Mutating a nanobody against Aphanomyces thioredoxin

The target is thioredoxin from Aphanomyces: MTVHEKAFESAADFKAEITKPEYNDKLIIVDFTATWCGPCQAIKPALHDLATAEAGVVFFAIDVDDSDGASGELGISAMPTFHAYKNGNKVGEVVGASIDKLKALVATHK

The starting nanobody, numbered sequentially rather than by an antibody scheme, is: DVQLVESGGGLVNPGGSLRLSCAASGRTFSIYGMGWFRQAPGKEREFVVAIDRDGRIDDAVSLEGRFTISRDNAKNTVYLQINSLRPEDTAVYYCASLEMRYEGGGWIFKRLNYWGQGTLVTVSS

Predicted starting complex, target first:
């Protein structure tokens, strides 16, 4: 499973994507990231390893500069930030570049 | 009301070294982290290295330790020592102030507050 790069003009567009039937009952992990953000780039290899290990979990990457409206409406003020969604609802988050916390978040909600 | 002015760029041979300086004016130097970023032609701006207000350093692993940051709070200046220069290091180098925290075993970057004009480093091929 790969990390899917996504861009959205608004939080509403993001919410419309994550409620599609193809994601029903699947955990979605969203990596809010930026190319200038050192820790965001540093965690990407571990994030890709996790995405490979967790085949049933959907991973999105959203660059906050490409999706500034959506990111702002979703309250993203620090990077990296990971949100966890299931069936359209936010079920958790990790702020900061901790793969251990992200693994724990995935284990809790998958 | 806050200015960051980079200097020290220029044309250098591969394998050479440069020291870039970033002079800050205004009141924000000591309360923020300071960082160096670069942008090569046709590429997005990328992280090089940062130092928080307490002197803790976060550096890009892909740059193999060739980039060393230091700060002199008395002079409101941050420096970038660049060693073993390669042609792929050719870029405009920017100094920036940012909110950064080390928390839970990882770095968090919040916001770039102020951004310099940049200084060009060209490494001949």
């Amino acid at each position: 499973m790969t990390v899917h790069e996504k861009a959205f003009e608004s939080a509403a567009d993001f919410k419309a994507e994550i409620t599609k039937p193809e994601y029903n009952d699947k955990l979605i992990i969203v990596d809010f990231t930026a190319t200038w953000c050192g820790p965001c780039q540093a965690i990407k290899p571990a994030l890709h390893d996790l995405a490979t290990a967790e085949a049933g979990v959907v991973f999105f990457a959203i660059d906050v500069d490409d999706s500034d409206g959506a990111s702002g409406e979703l309250g993203i003020s620090a990077m990296p930030t990971f949100h966890a969604y299931k069936n359209g609802n936010k079920v958790g988050e990790v702020v900061g570049a901790s793969i251990d916390k992200l693994k724990a978040l995935v284990a809790t909600h998958k | 009301d806050v200015q960051l002015v980079e200097s020290g760029g220029g044309l250098v041979n591969p394998g050479g070294s440069l020291r870039l300086s970033c002079a800050a004016s205004g009141r924000t130097f000591s309360i923020y982290g300071m960082g160096w970023f670069r942008q090569a032609p046709g590429k997005e701006r990328e992280f090089v290295v940062a130092i928080d207000r307490d002197g803790r350093i976060d550096d890009a692993v892909s740059l193999e330790g060739r980039f060393t940051i230091s700060r002199d709070n008395a002079k409101n200046t941050v420096y970038l020592q660049i060693n073993s220069l390669r042609p792929e290091d050719t870029a405009v180098y920017y100094c920036a102030s940012l909110e950064m925290r080390y928390e839970g075993g990882g770095w968090i970057f919040k916001r770039l507050n102020y951004w310099g004009q940049g200084t060009l480093v060209t490494v001949s091929s």

Every structure and outcome here is a computer prediction, not a lab measurement.

Round 1 is K110Y in CDR3, and it is predicted to bind more tightly than the starting design. Both the lysine and the tyrosine lie against the target's Ala78, so the partner stays the same. An alanine offers a small nonpolar surface and nothing to pair with a charge, which may suit a flat ring better than a flexible, charged chain. K110Y goes into the baseline, the best design so far.

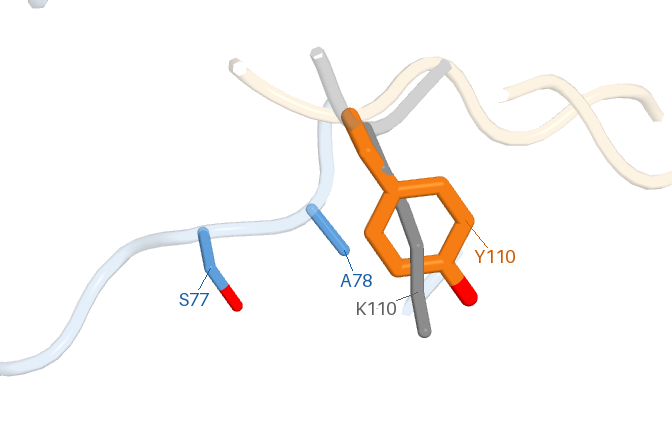
K110Y beside the target's Ser77 and Ala78, with the old side chain gray, the new one orange and target residues blue. The close-ups each come from a single predicted structure, whose polar contacts are dashed; some don't hold up in repeat predictions, and the text doesn't count them.

Round 2 makes F109Y, also in CDR3, and the design is predicted to bind much more tightly. The phenylalanine sits against the target's Trp36, Cys37, Gly38 and Pro39, and its backbone hydrogen bonds to the backbone of target Met79. Tyrosine keeps all of this except the Gly38 contact. Elsewhere, binder Val61 reaches target Ala42, binder Glu44 and Arg45 let go of target Thr35, and binder Ile108 leaves target Gly96. The added hydroxyl has no evident hydrogen bond partner on the target, so the gain may come from a subtly different seating of the nanobody. F109Y is carried forward.

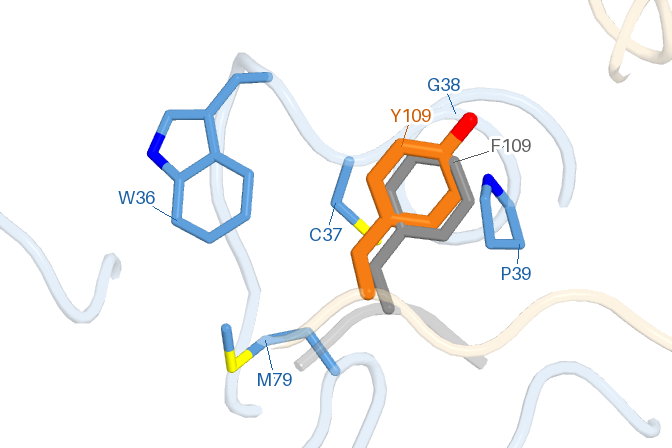
F109Y with the target's Trp36, Cys37, Gly38, Pro39 and Met79.

Round 3, R111K in CDR3, is expected to reduce affinity sharply. The arginine only grazes the target's Trp36, and the lysine is just as loosely placed near target Val64, Ser77 and Met79. The surrounding changes from round 2 reverse: the binder regains its contacts with target Thr35 and Gly96 and loses the one with Ala42. Since the charge is unchanged, arginine's shape or hydrogen bonding may help position the loop. The baseline keeps Arg111.

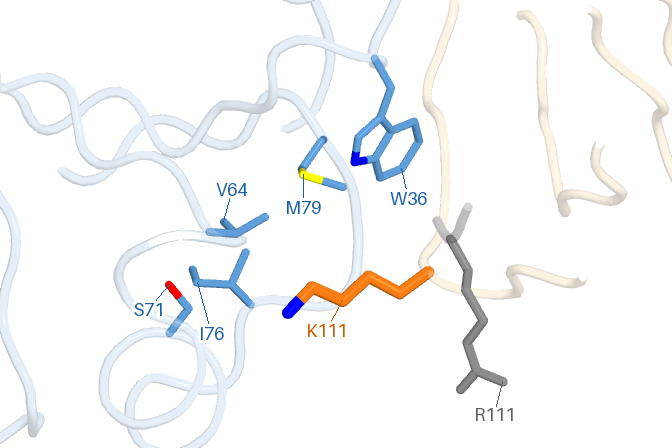
R111K with the target's Trp36, Val64, Ser71, Ile76 and Met79.

Round 4 tries D58R in CDR2, which is predicted to bind far more weakly. The aspartate lightly brushes the target's Gly38 and Pro39. With arginine, the complex has no reliable predicted arrangement, so there are no new contacts to interpret. The swap both lengthens the side chain and reverses its charge, and either could matter. Asp58 stays.

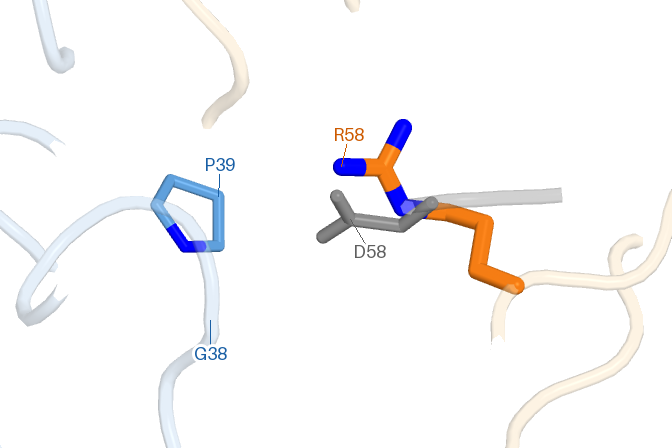
D58R with the target's Gly38 and Pro39.

In round 5, the CDR3 mutation L98F is expected to reduce affinity greatly. Leucine makes only a glancing contact with the target's Trp36, and phenylalanine makes no consistent contact with the target. Binder Arg111 gains a backbone hydrogen bond to target Ser77, while binder Val61 loses target Ala42. Leucine may fit the base of the loop in a way that a bulkier side chain cannot, and it is retained.

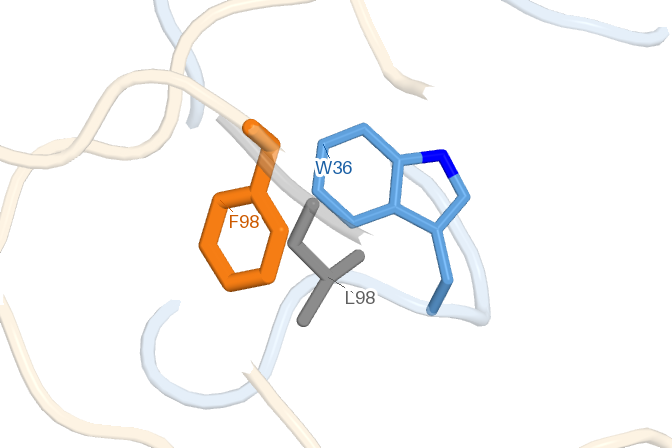
L98F with the target's Trp36.

Round 6 brings G106L in CDR3, and tighter binding is predicted. The glycine has no lasting contact with the target, whereas leucine settles against the target's Gly96. A target glycine leaves its backbone exposed, giving a nonpolar side chain somewhere to rest. Replacing the binder's glycine may also make the loop less floppy. G106L joins K110Y and F109Y in the baseline.

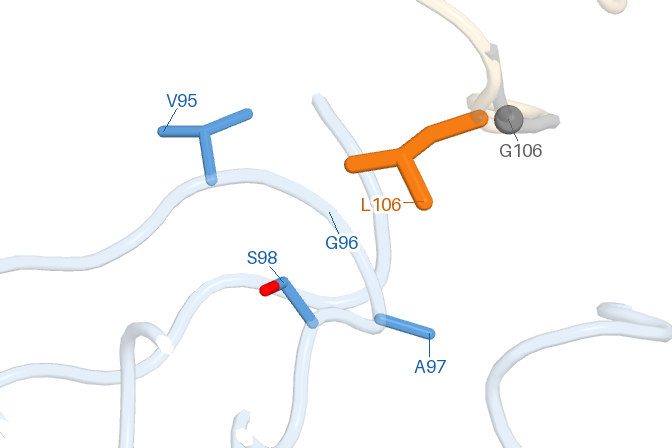
G106L with the target's Val95, Gly96, Ala97 and Ser98.

Round 7 is L112E in CDR3, with weaker binding predicted. Leucine lies against the target's Trp36, and glutamate gives up that contact without finding a stable replacement. Its neighbors do find partners: binder Tyr110 meets target Ser77, and binder Arg111 hydrogen bonds to target Ser71 and the backbone of Ile76. These apparently do not make up for replacing a nonpolar side chain with a charged one beside the tryptophan ring. Leu112 remains.

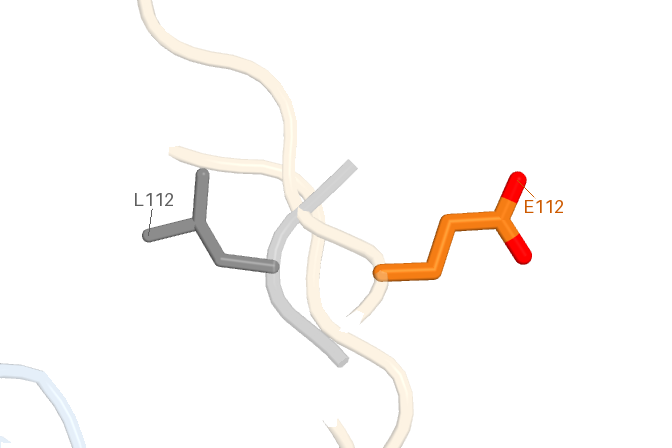
L112E, with the old binder overlaid on the new pose and no target residue near enough to draw.

Round 8 tests D58L, which is expected to reduce affinity by a wide margin. Leucine makes fuller contact with the target's Gly38 and Pro39 than aspartate does, and binder Leu106 also reaches target Ser98, so the contacts do not explain the loss. Together with D58R, this suggests that the aspartate's small size or negative charge matters, perhaps for the shape of CDR2. The mutation is dropped.

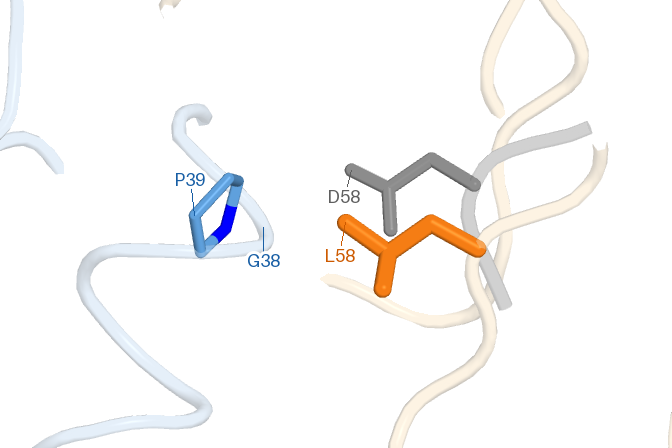
D58L with the target's Gly38 and Pro39.

Round 9, L112M, leaves predicted affinity about where it was. Methionine rests on the target's Trp36 just as leucine does. Both are nonpolar and similar in size, so covering the ring seems to matter more than the exact shape of the side chain. With nothing gained, the baseline keeps leucine.

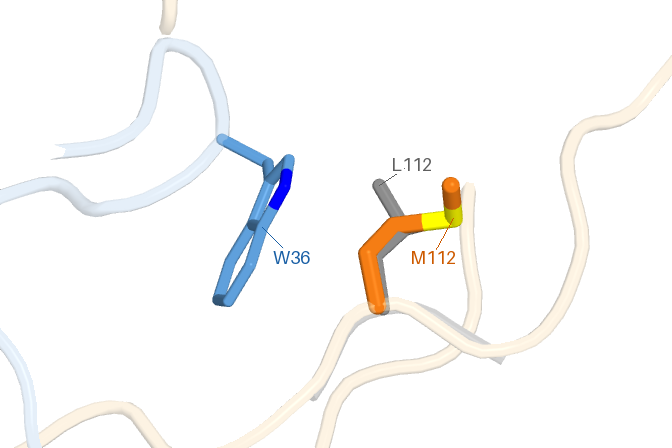
L112M with the target's Trp36.

Round 10 makes L98R, and the design is predicted to bind much more weakly. In the current baseline, Leu98 sits properly against the target's Trp36. Arginine keeps that contact, adds target Met79 and forms a salt bridge with target Asp65, but the nanobody shifts on the target. Binder Phe47 and Ala50 move onto Trp36, and binder Arg111 pairs with target Asp68. Meanwhile, binder Phe47 loses target Gly38, binder Trp107 loses target Pro39, and binder Tyr109 loses Trp36. The new salt bridges appear to be a poor trade for that aromatic packing, and Leu98 stays.

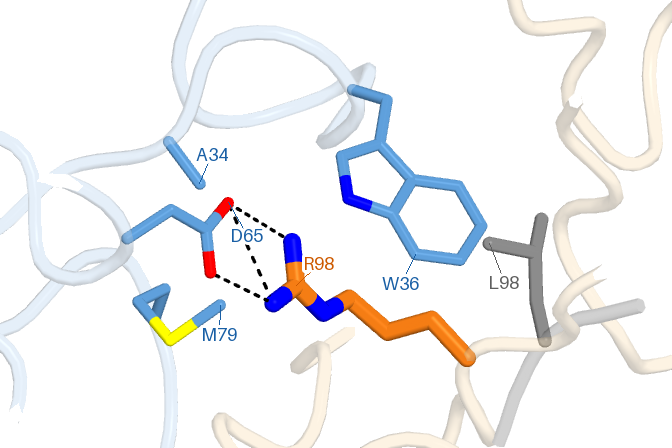
L98R with the target's Ala34, Trp36, Asp65 and Met79.

Round 11 repeats L98F, now with Leu106 present, and a large reduction in affinity is again expected. Leucine's contact with the target's Trp36 disappears, and the phenylalanine finds no regular partner, although binder Trp115 now meets Trp36. Both replacements tried at position 98 are larger than leucine, which points to limited room there. The baseline is unchanged.

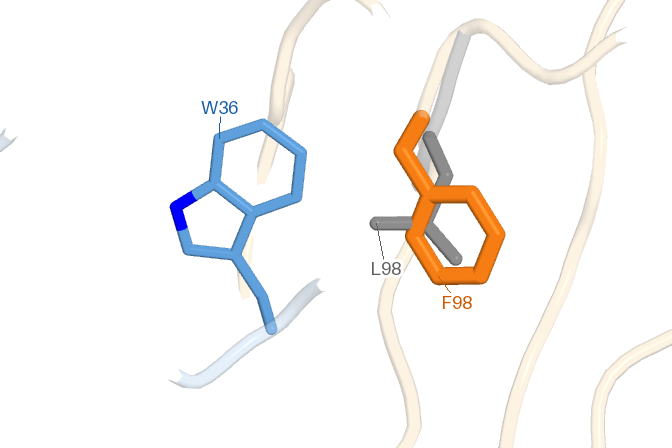
L98F, in the design carrying Leu106, with the target's Trp36.

In round 12, Y109S is predicted to bind about as tightly as the baseline. Serine loses tyrosine's packing on the target's Trp36, Cys37 and Pro39, along with the backbone hydrogen bond to target Met79. It only skims target Pro39, Ala78, Met79, Pro80 and Gly96. The nanobody repositions, pulling its Leu106, Trp107 and Ile108 off target Gly96, Pro39 and Ala78, respectively. Binder Glu44 and Arg45 return to target Thr35, and Arg45 adds a backbone hydrogen bond to target Trp36. These framework contacts may compensate, though it is unclear why so much can change at so little cost. Tyr109 is kept.

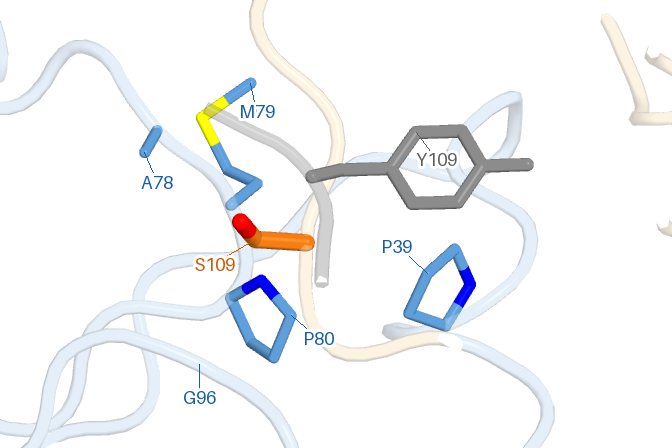
Y109S, with the old binder overlaid on the new pose, beside the target's Pro39, Ala78, Met79, Pro80 and Gly96.

Round 13 is L112R, for which far weaker binding is predicted. Like glutamate, arginine abandons the target's Trp36 and holds no other contact. Binder Tyr110 picks up target Ser77, while binder Arg111 forms a salt bridge with target Asp68 and a hydrogen bond to the backbone of target Ile76. Both charges fare badly at position 112 while methionine is tolerated, so the likely need is a nonpolar side chain. Leu112 stays.

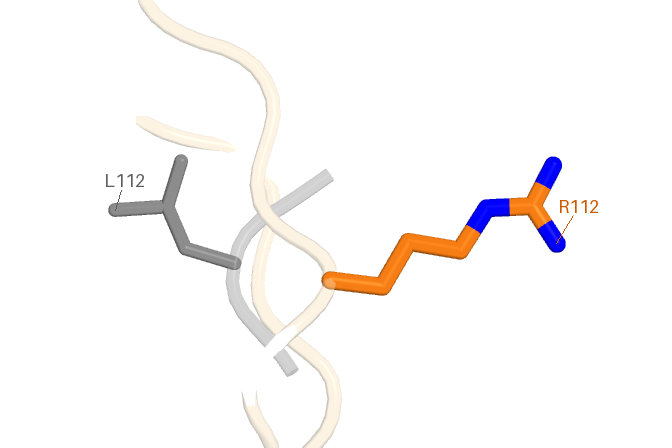
L112R, with the old binder overlaid on the new pose and no target residue within drawing range.

Round 14 tries Y109L, which is expected to reduce affinity substantially. Leucine leaves tyrosine's site at the target's Trp36, Cys37 and Pro39, loses the hydrogen bond to target Met79, and lies against target Ala78, Val95 and Gly96. In the altered pose, binder Tyr110 takes over Trp36 and Pro39, and binder Ile108 makes a backbone hydrogen bond with target Ala97. Binder Leu106, Trp107 and Ile108 lose the same contacts as with serine. The loop seems to have slipped along by one residue, so being nonpolar is evidently not enough to hold tyrosine's place. The mutation is set aside.

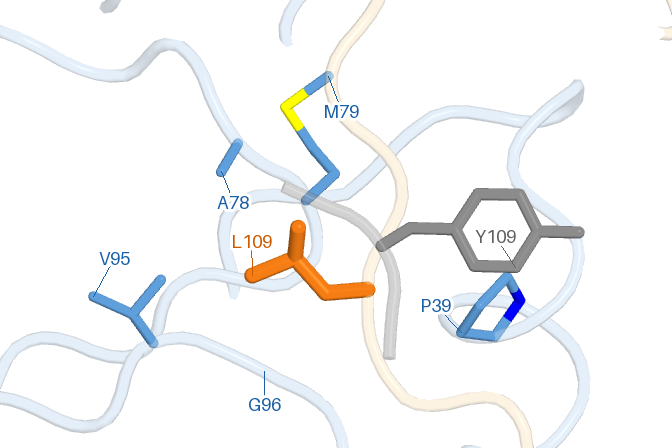
Y109L, with the old binder overlaid on the new pose, beside the target's Pro39, Ala78, Met79, Val95 and Gly96.

Round 15, Y109R, is predicted to bind far more weakly. Arginine trades all of tyrosine's contacts for one with the target's Gly96, and the nanobody moves again. Binder Tyr110 lands on target Trp36, binder Ile108 hydrogen bonds to the backbone of target Ala97, and binder Arg45 hydrogen bonds to target Thr35. The same three contacts of binder Leu106, Trp107 and Ile108 are lost. Only the aromatic residues tried at position 109 preserve the original pose. Serine may escape the penalty because it avoids the slipped arrangement that leucine and arginine share. Tyr109 remains.

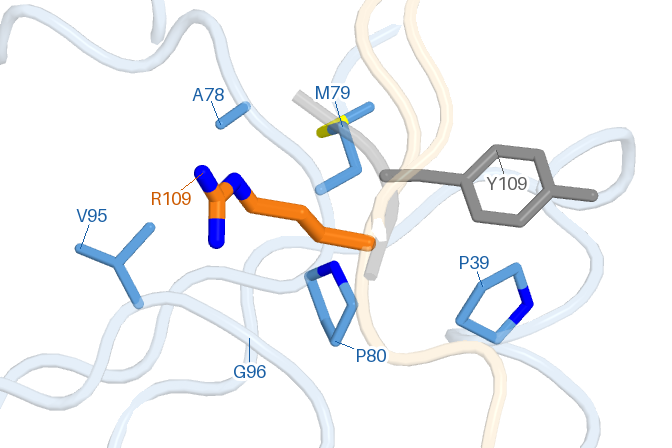
Y109R, with the old binder overlaid on the new pose, beside the target's Pro39, Ala78, Met79, Pro80, Val95 and Gly96.

Round 16 makes M100G in CDR3, and a steep reduction in affinity is expected. Neither methionine nor glycine keeps in contact with the target, but binder Ile108 loses target Val95. That alone hardly explains the size of the drop. Methionine may support the loop from within, while glycine removes that support and adds flexibility. Met100 is retained.

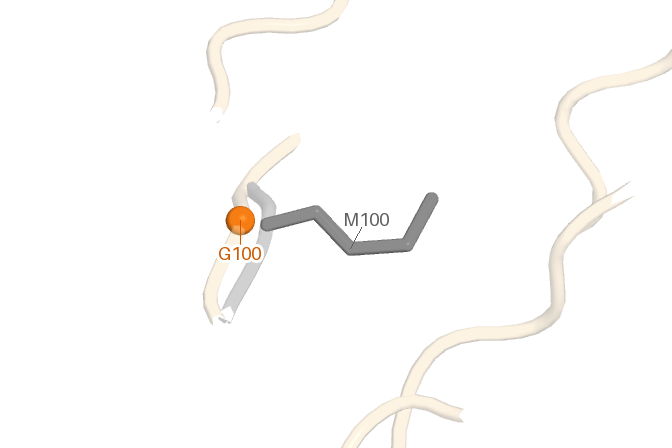
M100G, with no target residue close enough to show.

The best design overall carries G106L, F109Y and K110Y. It has a confidently modelled interface and is predicted to bind much more tightly than the start: DVQLVESGGGLVNPGGSLRLSCAASGRTFSIYGMGWFRQAPGKEREFVVAIDRDGRIDDAVSLEGRFTISRDNAKNTVYLQINSLRPEDTAVYYCASLEMRYEGGLWIYYRLNYWGQGTLVTVSS

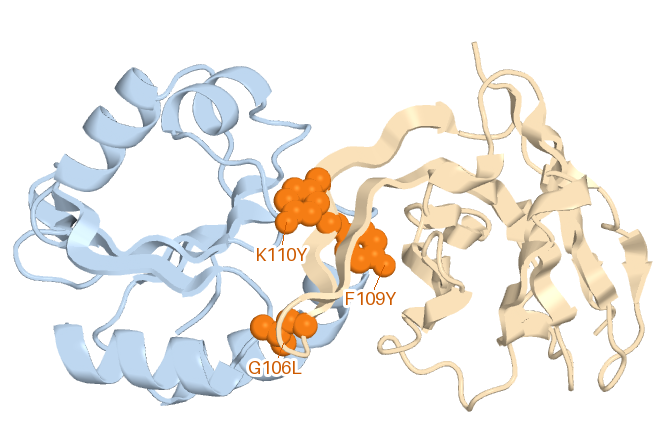
The whole final complex, with the target pale blue, the binder pale orange and the side chains that differ from the start as orange spheres.

For this target, the predictions favor nonpolar and aromatic packing on two neighboring patches. The first runs from the target's Trp36 to Ala42. Binder Phe37, Leu98, Tyr109 and Leu112 surround Trp36, while binder Phe47, Trp107 and Val61 cover target Gly38, Pro39 and Ala42, respectively. Position 98 does best with leucine, and position 112 takes leucine or methionine. Position 109 favors tyrosine, which also touches target Cys37 and Pro39 and makes a backbone hydrogen bond with target Met79, although serine does about as well in a different pose.

The second patch is the target's Ala78, Val95 and Gly96. Here the predictions favor tyrosine at binder position 110 and leucine at 106, with Ile108 lying between Ala78 and Val95. They also favor keeping the binder's Asp58, Met100 and Arg111, even though these make little direct contact. The things to avoid are a charge at 112, a larger residue at 98, and leucine or arginine at 109. New salt bridges or extra contacts are not reason enough to keep a mutation, since several designs that gain them are predicted to bind more weakly.